Researcher: How can a small protein grip a surface that mixes exposed strand backbone, greasy side chains and positively charged arginines? That is the problem posed by this RelE/ParE family toxin, part of a type II toxin-antitoxin system from Paraburkholderia.

The target sequence is: MTIVSFACRDTAALFAGRRIPRFVAIEAAAMRKLQQVHAAVTLSFLRVQGRRLEPSNGDLAGSYSIRINGQWRICFDFANGEASQVRIIDYH

The starting 86-residue minibinder is: QEEEYEVVDVMWVDKPDDPEGDAILVHLDNGQTFIINLSDYEDDPLGKKLIKLVKKADEGEDDEEIEEEIEELMFKIAEKVLKKLQ

Predicted starting complex, target first:
């Protein structure tokens, strides 16, 4: 359970199941990726130590941009298992 | 059999403040998520092919076949990494 806020009304409406005209071409891909962000429980950072993965003690908090395709991104801030300020952005 | 995980999804992620921050976000069937830094795979044949395809897709028009191939390569890399961890 991770999406706690949206920075974009259209993105929030899309996630709630509404058809949004400007997102129509990416609707299925955007919804799938938003649902994956929402379902994420933890972020674990890969740390190579003798070919073993160890949990990062470091904070994974920060701004993230998930690729939908060459033009569109889902941007959000991540902290404490929560994604906030979620928005779909046109990256022409 | 015990603590066996499967990759259920992958996403290309970047961090706006980190020029080497391109990564694969890997979602496992137990709800865990990893980040794999692509800088660690620049010399791997799968990583090289992936980076080329993403660059091509970013410079071109929408192409579902290219996007599907990008996702396939990310799955292959994620499964390869997960296999090393188990």
């Amino acid at each position: 359970m991770t999406i706690v806020s949206f920075a974009c009304r259209d993105t929030a409406a899309l996630f709630a199941g509404r058809r949004i005209p400007r997102f129509v071409a990416i609707e299925a891909a955007a919804m799938r990726k938003l649902q994956q962000v929402h379902a994420a429980v933890t972020l674990s950072f890969l740390r190579v130590q003798g070919r073993r993965l160890e949990p990062s003690n470091g904070d994974l908090a920060g701004s993230y941009s998930i690729r939908i395709n060459g033009q569109w991104r889902i941007c959000f801030d991540f902290a404490n298992g929560e994604a906030s300020q979620v928005r779909i952005i046109d990256y022409h | 059999q015990e603590e066996e995980y499967e990759v259920v999804d992958v996403m290309w992620v970047d961090k706006p403040d980190d020029p080497e921050g391109d990564a694969i976000l890997v979602h496992l069937d137990n709800g865990q998520t990893f980040i794999i830094n692509l800088s660690d795979y620049e010399d791997d044949p799968l990583g090289k092919k992936l980076i080329k395809l993403v660059k091509k897709a970013d410079e071109g028009e929408d192409d579902e076949e290219i996007e599907e191939e990008i996702e396939e390569l990310m799955f292959k890399i994620a499964e390869k990494v997960l296999k090393k961890l188990q």

Modeller: Every structure and change in binding here is computed, not measured. Initially, the binder's first strand pairs with target Ser65 and Arg67, its third meets target Val41, and its acidic residues reach target Arg32, Arg67 and Arg73. Each trial is compared with the parent sequence, the best design so far.

Researcher: How would Lys15Thr with Ile70Leu change engagement with the target?

Modeller: They weaken predicted engagement, so neither is kept. Lys15, on the binder's first strand, rests against target Tyr64, while the shorter threonine has no steady partner. Leu70, in the second helix, loses a faint contact with target Arg67. The pose shifts and binder Asp9 loses its salt bridge to target Arg32, but either substitution could be responsible.

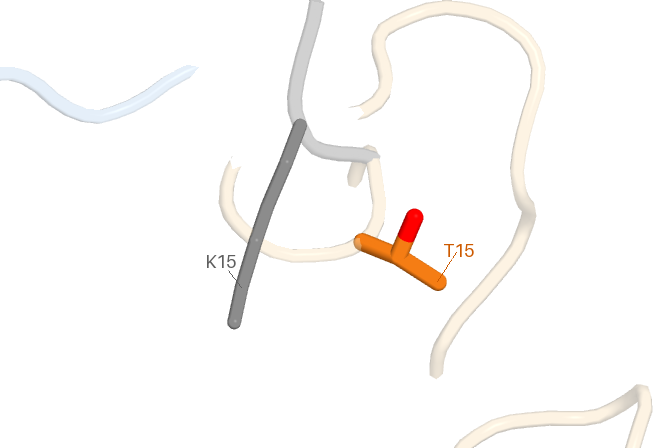
Lys15Thr, with the old side chain gray and the new orange; target residues, blue in close-ups, are too distant to appear here. Dashes in these pictures mark polar contacts in a single prediction; the text counts only contacts that most of the models share.

Researcher: Is Gly31Leu with Asp62Glu a gain, a loss or neutral?

Modeller: Neutral, as predicted, and the parent sequence stays. On the binder's third strand, Leu31 trades glycine's backbone hydrogen bond with target Val41 for side-chain packing, perhaps an even exchange. Loop position 62 only grazes the target with either acid.

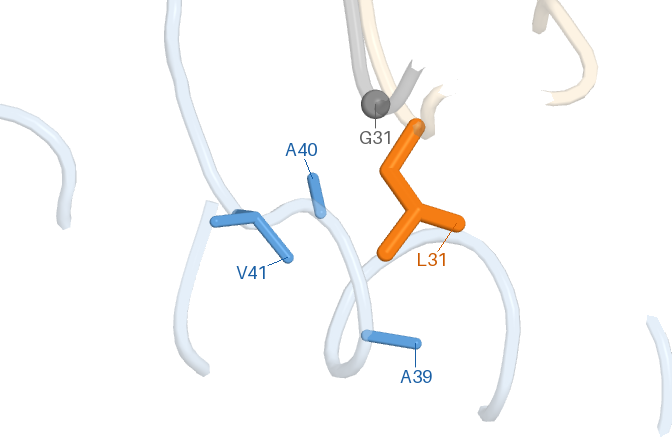
Gly31Leu beside target Ala39, Ala40 and Val41.

Researcher: Would Val13Pro, Glu67Arg and Lys84Tyr make the binder worse or better?

Modeller: Far worse in prediction, and all are dropped. No reliable pose emerges, so explanations are inferences. Binder Val13 lies against target Tyr64, and proline could distort that pairing strand. In the second helix, Glu67Arg turns a salt-bridge partner of target Arg67 into a like charge. Binder Lys84 only brushes target Arg51 to begin with.

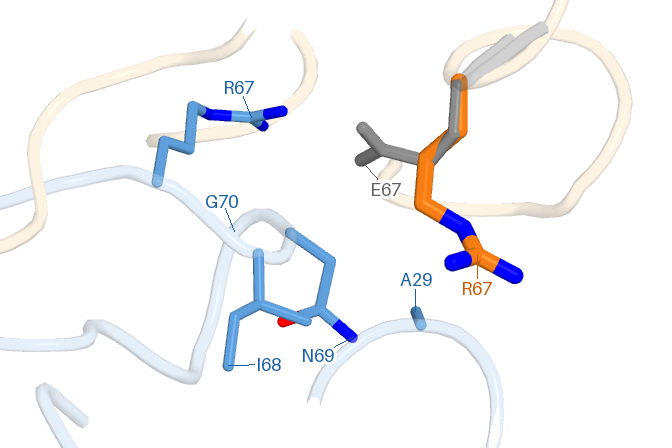
Glu67Arg, laid onto the earlier pose, near target Arg67, Ile68, Asn69 and Gly70.

Researcher: What happens to binding with Gln32Arg and Ile35Lys?

Modeller: Predicted binding stays level, so the parent sequence stands. Both sit on the binder's third strand. Lys35 gives up isoleucine's packing on target Tyr64, while the binder's new Arg32 settles against target Leu46, possibly compensating.

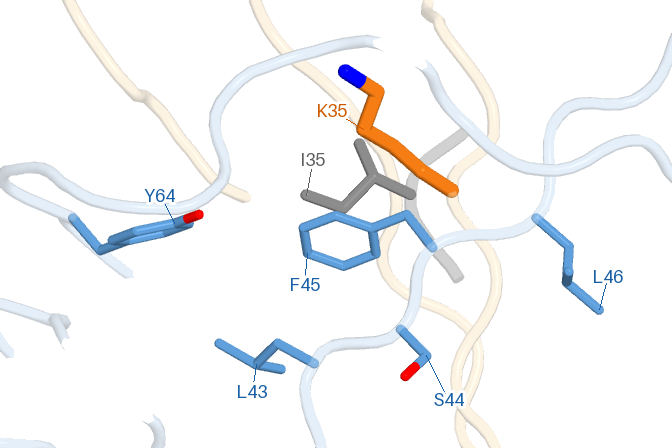
Ile35Lys with target Leu43, Ser44, Phe45, Leu46 and Tyr64.

Researcher: How would Thr33Val with Ala57Ser affect engagement?

Modeller: They leave modelled engagement about unchanged and are not kept. On the third strand, binder Thr33 skims the target, whereas the similarly shaped but nonpolar valine packs against target Leu43. Ser57, in the first helix, hydrogen-bonds to target Arg67. These added contacts bring no evident benefit.

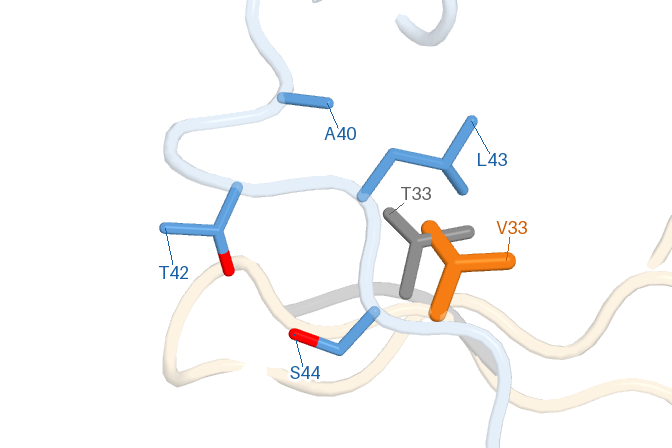
Thr33Val among target Ala40, Thr42, Leu43 and Ser44.

Researcher: How would you label Gln32Arg paired with Glu71Asp?

Modeller: Neutral in prediction, leaving the parent sequence in place. The binder's arginine again leans on target Leu46. In the second helix, the shorter Asp71 loses glutamate's salt bridge to target Arg32, suggesting that this bridge is dispensable or offset by the new packing.

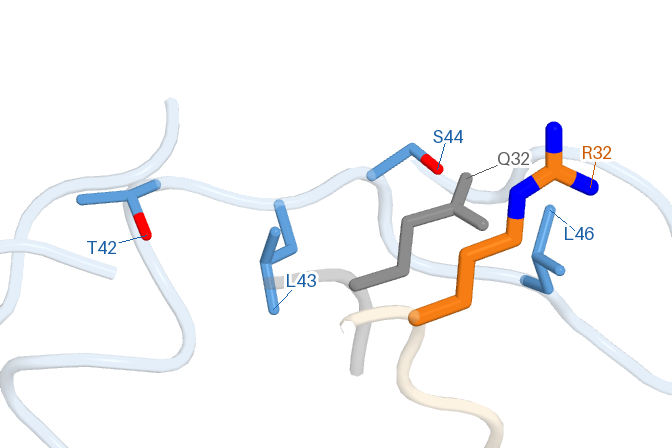
Gln32Arg near target Thr42, Leu43, Ser44 and Leu46.

Researcher: Hypothetically, are Lys15Pro and Thr33Ala better or worse for binding?

Modeller: Better, as computed, and both enter the parent sequence. Binder Ala33 forms backbone hydrogen bonds with target Ser44 and Leu46 and packs against target Phe45. Removing threonine's branch plausibly lets the strands approach, which valine would not allow. Binder Pro15 keeps only light contact with target Tyr64, so lysine's packing seems unnecessary. Their individual contributions cannot be separated.

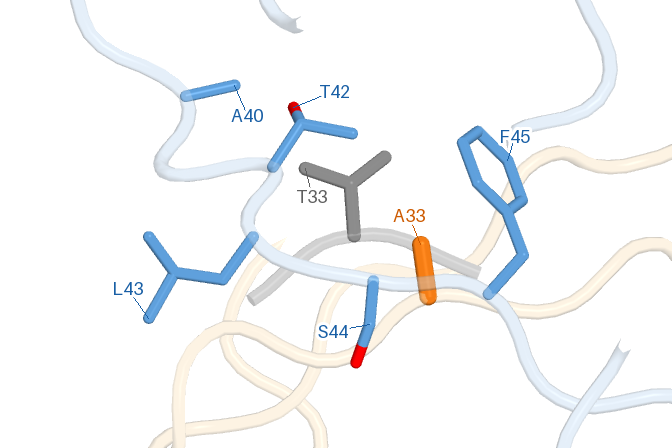
Thr33Ala beside target Ala40, Thr42, Leu43, Ser44 and Phe45.

Researcher: What happens when the binder carries Met11Ile and Ala33Glu?

Modeller: Predicted binding deteriorates sharply, with no dependable pose, and both are discarded. First-strand Met11 nestles among target Gln36, Val37 and Ile66, where branched isoleucine may fit poorly. Glutamate at binder position 33 would push bulk and charge into the close strand pairing. Either could account for the loss.

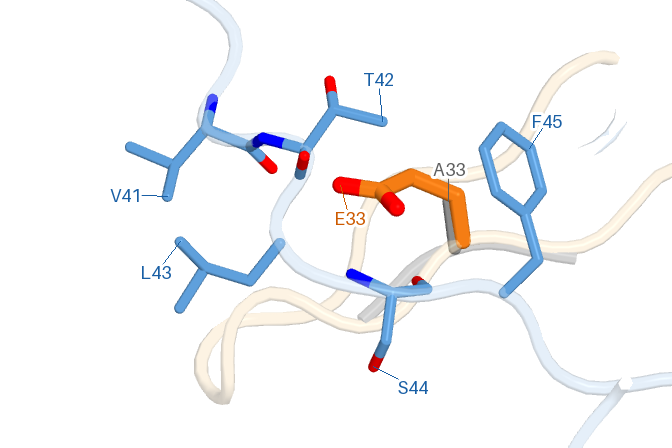
Ala33Glu, laid onto the earlier pose, beside target Val41, Thr42, Leu43, Ser44 and Phe45.

Researcher: How would Pro16Val with Ile70Met change engagement?

Modeller: They weaken computed engagement, so the parent sequence stays. In the loop after the first strand, Val16 supplies the amide hydrogen proline lacks and pairs with target Ser63. Binder Met70 packs against target Arg67, which isoleucine only grazes. However, binder Trp12 loses its backbone bond to that arginine, and binder Met11 leaves target Val37. Those losses may outweigh the gains.

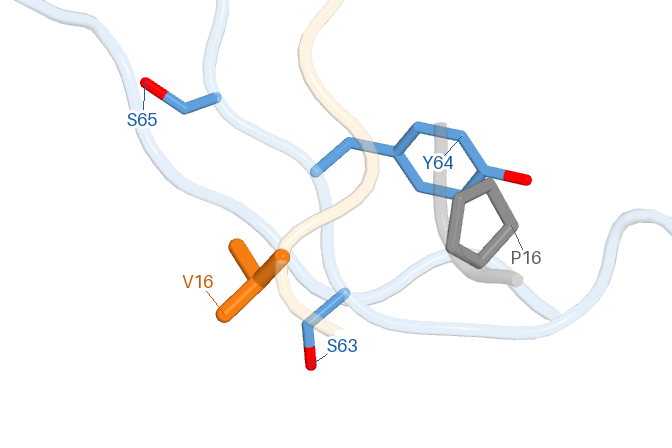
Pro16Val with target Ser63, Tyr64 and Ser65.

Researcher: Gain, loss or neutral for Val13Leu with His27Phe?

Modeller: A predicted gain, and both are carried forward. On the first strand, binder Val13 touches target Ile66, while the longer leucine also reaches target Tyr64. On the second, Phe27 gives up histidine's hydrogen bond to target Thr42 but covers target Gln36, Val37 and Ala40. The pose shifts, and binder Asp9 regains its bridge to target Arg32. Fuller burial of nonpolar surface is a plausible explanation.

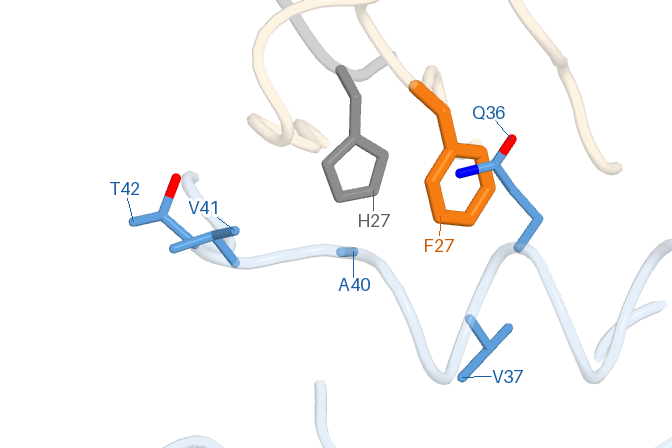
His27Phe with target Gln36, Val37, Ala40, Val41 and Thr42.

Researcher: Would Leu25Tyr and Val54Tyr make the binder worse or better?

Modeller: Much worse, by prediction, and neither is kept. Second-strand Tyr25 presses on target Leu43 and first-helix Tyr54 on target Arg67, both lightly touched before. Meanwhile, binder Phe27 loses target Val37, and binder Gly31 loses its backbone bond with target Thr42. One or both rings may be too bulky for the surrounding fit.

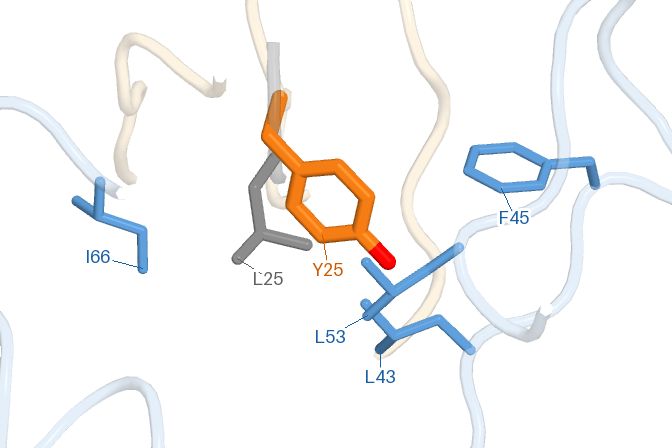
Leu25Tyr among target Leu43, Phe45, Leu53 and Ile66.

Researcher: What happens to binding with Asp62Asn and Leu85Asn?

Modeller: It is expected to stay level, so the parent sequence holds. In the loop, binder Asn62 turns a glancing contact into a hydrogen bond with target Gln71. Near the binder's C-terminus, Asn85 lies against target Leu53 as leucine does, suggesting that this spot tolerates a polar group.

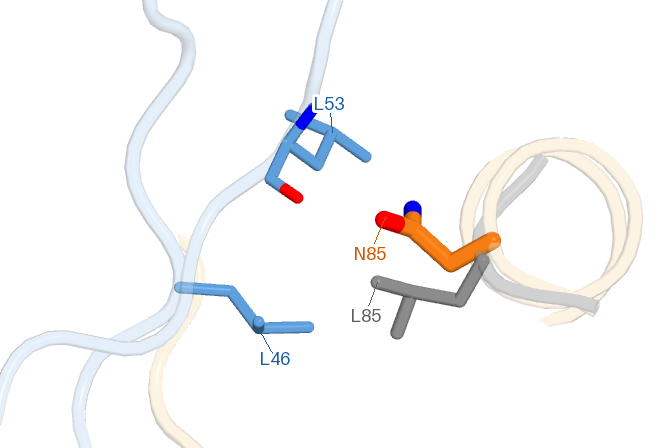
Leu85Asn near target Leu46 and Leu53.

Researcher: How would Asp40Ser with Lys84Arg alter engagement?

Modeller: They leave predicted engagement much the same and are not adopted. Ser40, in a binder loop, hydrogen-bonds to the backbone of target Val48. Binder Arg84 does likewise with target Arg51 and packs against target Leu53. The original residues make only marginal contact, and the new bonds may merely replace bonds to water.

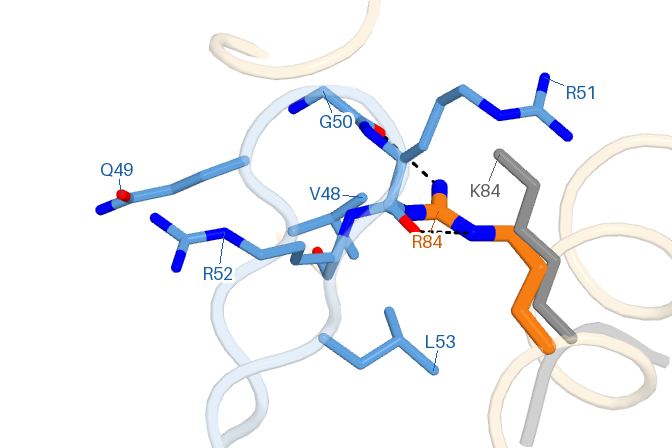
Lys84Arg near target Val48, Gly50, Arg51 and Leu53.

Researcher: What label fits Asp40Pro with Glu67Gly?

Modeller: Neutral, as modelled, so the parent sequence remains. Binder Pro40 loses a faint touch on target Val48. Binder Gly67 gives up both the salt bridge to target Arg67 and packing on target Asn69. That bridge therefore looks dispensable, although removing a charge is different from reversing it.

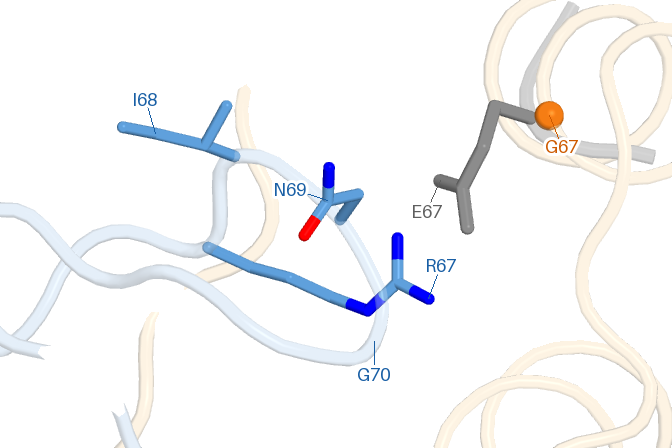
Glu67Gly beside target Arg67, Ile68, Asn69 and Gly70.

Researcher: Would Gly31Met, Val54Met and Asp62Gln be worse or better?

Modeller: Better in prediction, and all three join the parent sequence. Binder Met31 packs against target Val41 while retaining the backbone bond to it, which leucine does not manage in its trial, though the bond to target Thr42 goes. Binder Gln62 now rests on target Asn69, while binder Met54 has no steady target contact. The gain comes despite lost salt bridges to target Arg73, and no single substitution can take the credit.

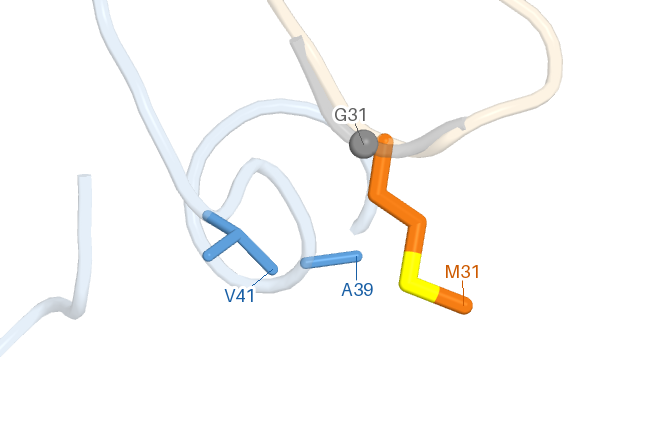
Gly31Met beside target Ala39 and Val41.

Researcher: What happens to binding with Met31Tyr and Phe34Leu?

Modeller: Computed binding stays about level, and neither is kept. Binder Tyr31 preserves methionine's backbone bond and packing with target Val41, so that position apparently has room for a ring. Further along the third strand, Leu34 contacts target Leu46 in place of phenylalanine's contact with target Ser44.

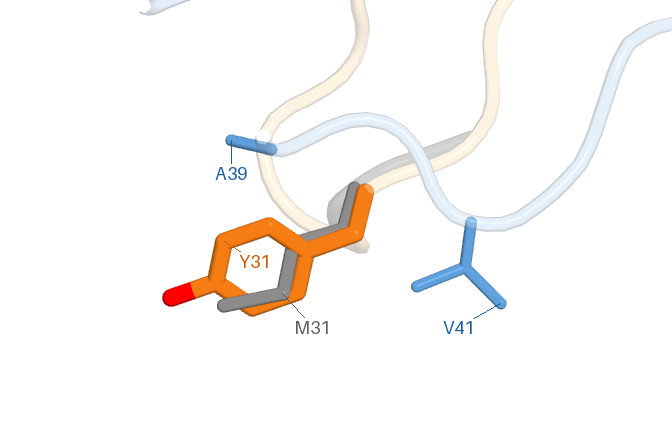
Met31Tyr beside target Ala39 and Val41.

Researcher: How would Asp14Thr with Pro16Ile change engagement?

Modeller: They strengthen predicted engagement, and both are kept. Binder Thr14, a residue well suited to strands, preserves aspartate's backbone bond with target Ser65. Binder Ile16 adds a backbone bond with target Ser63, packs against it and Tyr64, and reaches target Cys75. Valine makes that same bond in a losing trial, so the bond alone is no guarantee. Isoleucine's extra reach, the accompanying substitution or the different parent sequence could explain the contrast.

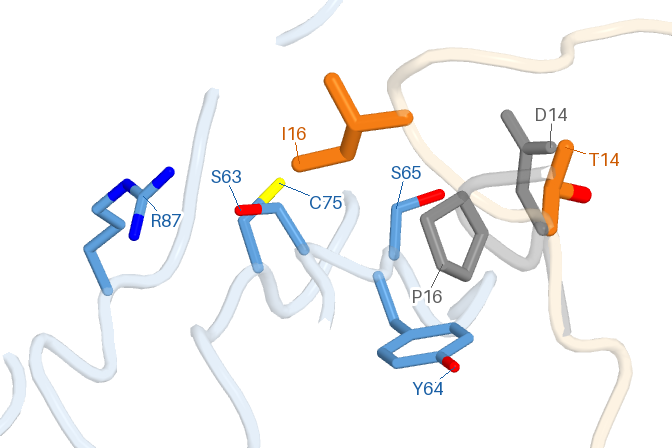
Pro16Ile and Asp14Thr with target Ser63, Tyr64, Ser65, Cys75 and Arg87.

Researcher: Which design comes out best overall?

Modeller: This last variant, which has a confidently modelled interface and is predicted to bind far better than the starting design. It carries Val13Leu, Asp14Thr, Lys15Pro, Pro16Ile, His27Phe, Gly31Met, Thr33Ala, Val54Met and Asp62Gln.

Its sequence is: QEEEYEVVDVMWLTPIDDPEGDAILVFLDNMQAFIINLSDYEDDPLGKKLIKLMKKADEGEQDEEIEEEIEELMFKIAEKVLKKLQ

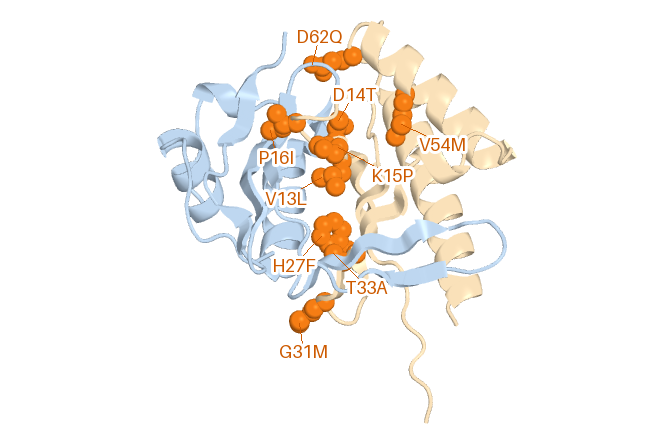
The final complex, with the target pale blue, the binder pale orange and side chains that differ from the start as orange spheres.

Researcher: What does this target want from a binder?

Modeller: The predictions favor backbone pairing along two stretches, supported by nonpolar packing. Binder Trp12, Thr14 and Ile16 pair with target Arg67, Ser65 and Ser63, while binder Met31, Ala33 and Ile35 pair along target Val41 to Ser44. Position 33 seems best kept small, and position 31 accepts methionine or tyrosine.

Around that pairing, they favor hydrophobic binder side chains: Met11 and Leu13 against target Ile66, Phe27 over target Val37 and Ala40, and Ile16 beside target Tyr64 and Cys75. Binder Asp9 and Asp58 retain bridges to target Arg32 and Arg67, but several other salt bridges appear expendable, and extra hydrogen bonds at the rim add little.

The predictions caution against proline at binder position 13, isoleucine at 11, glutamate at 33, arginine at 67, tyrosines at 25 and 54, and replacing Ile70. Each appears only alongside other substitutions, so these remain suspects rather than established causes.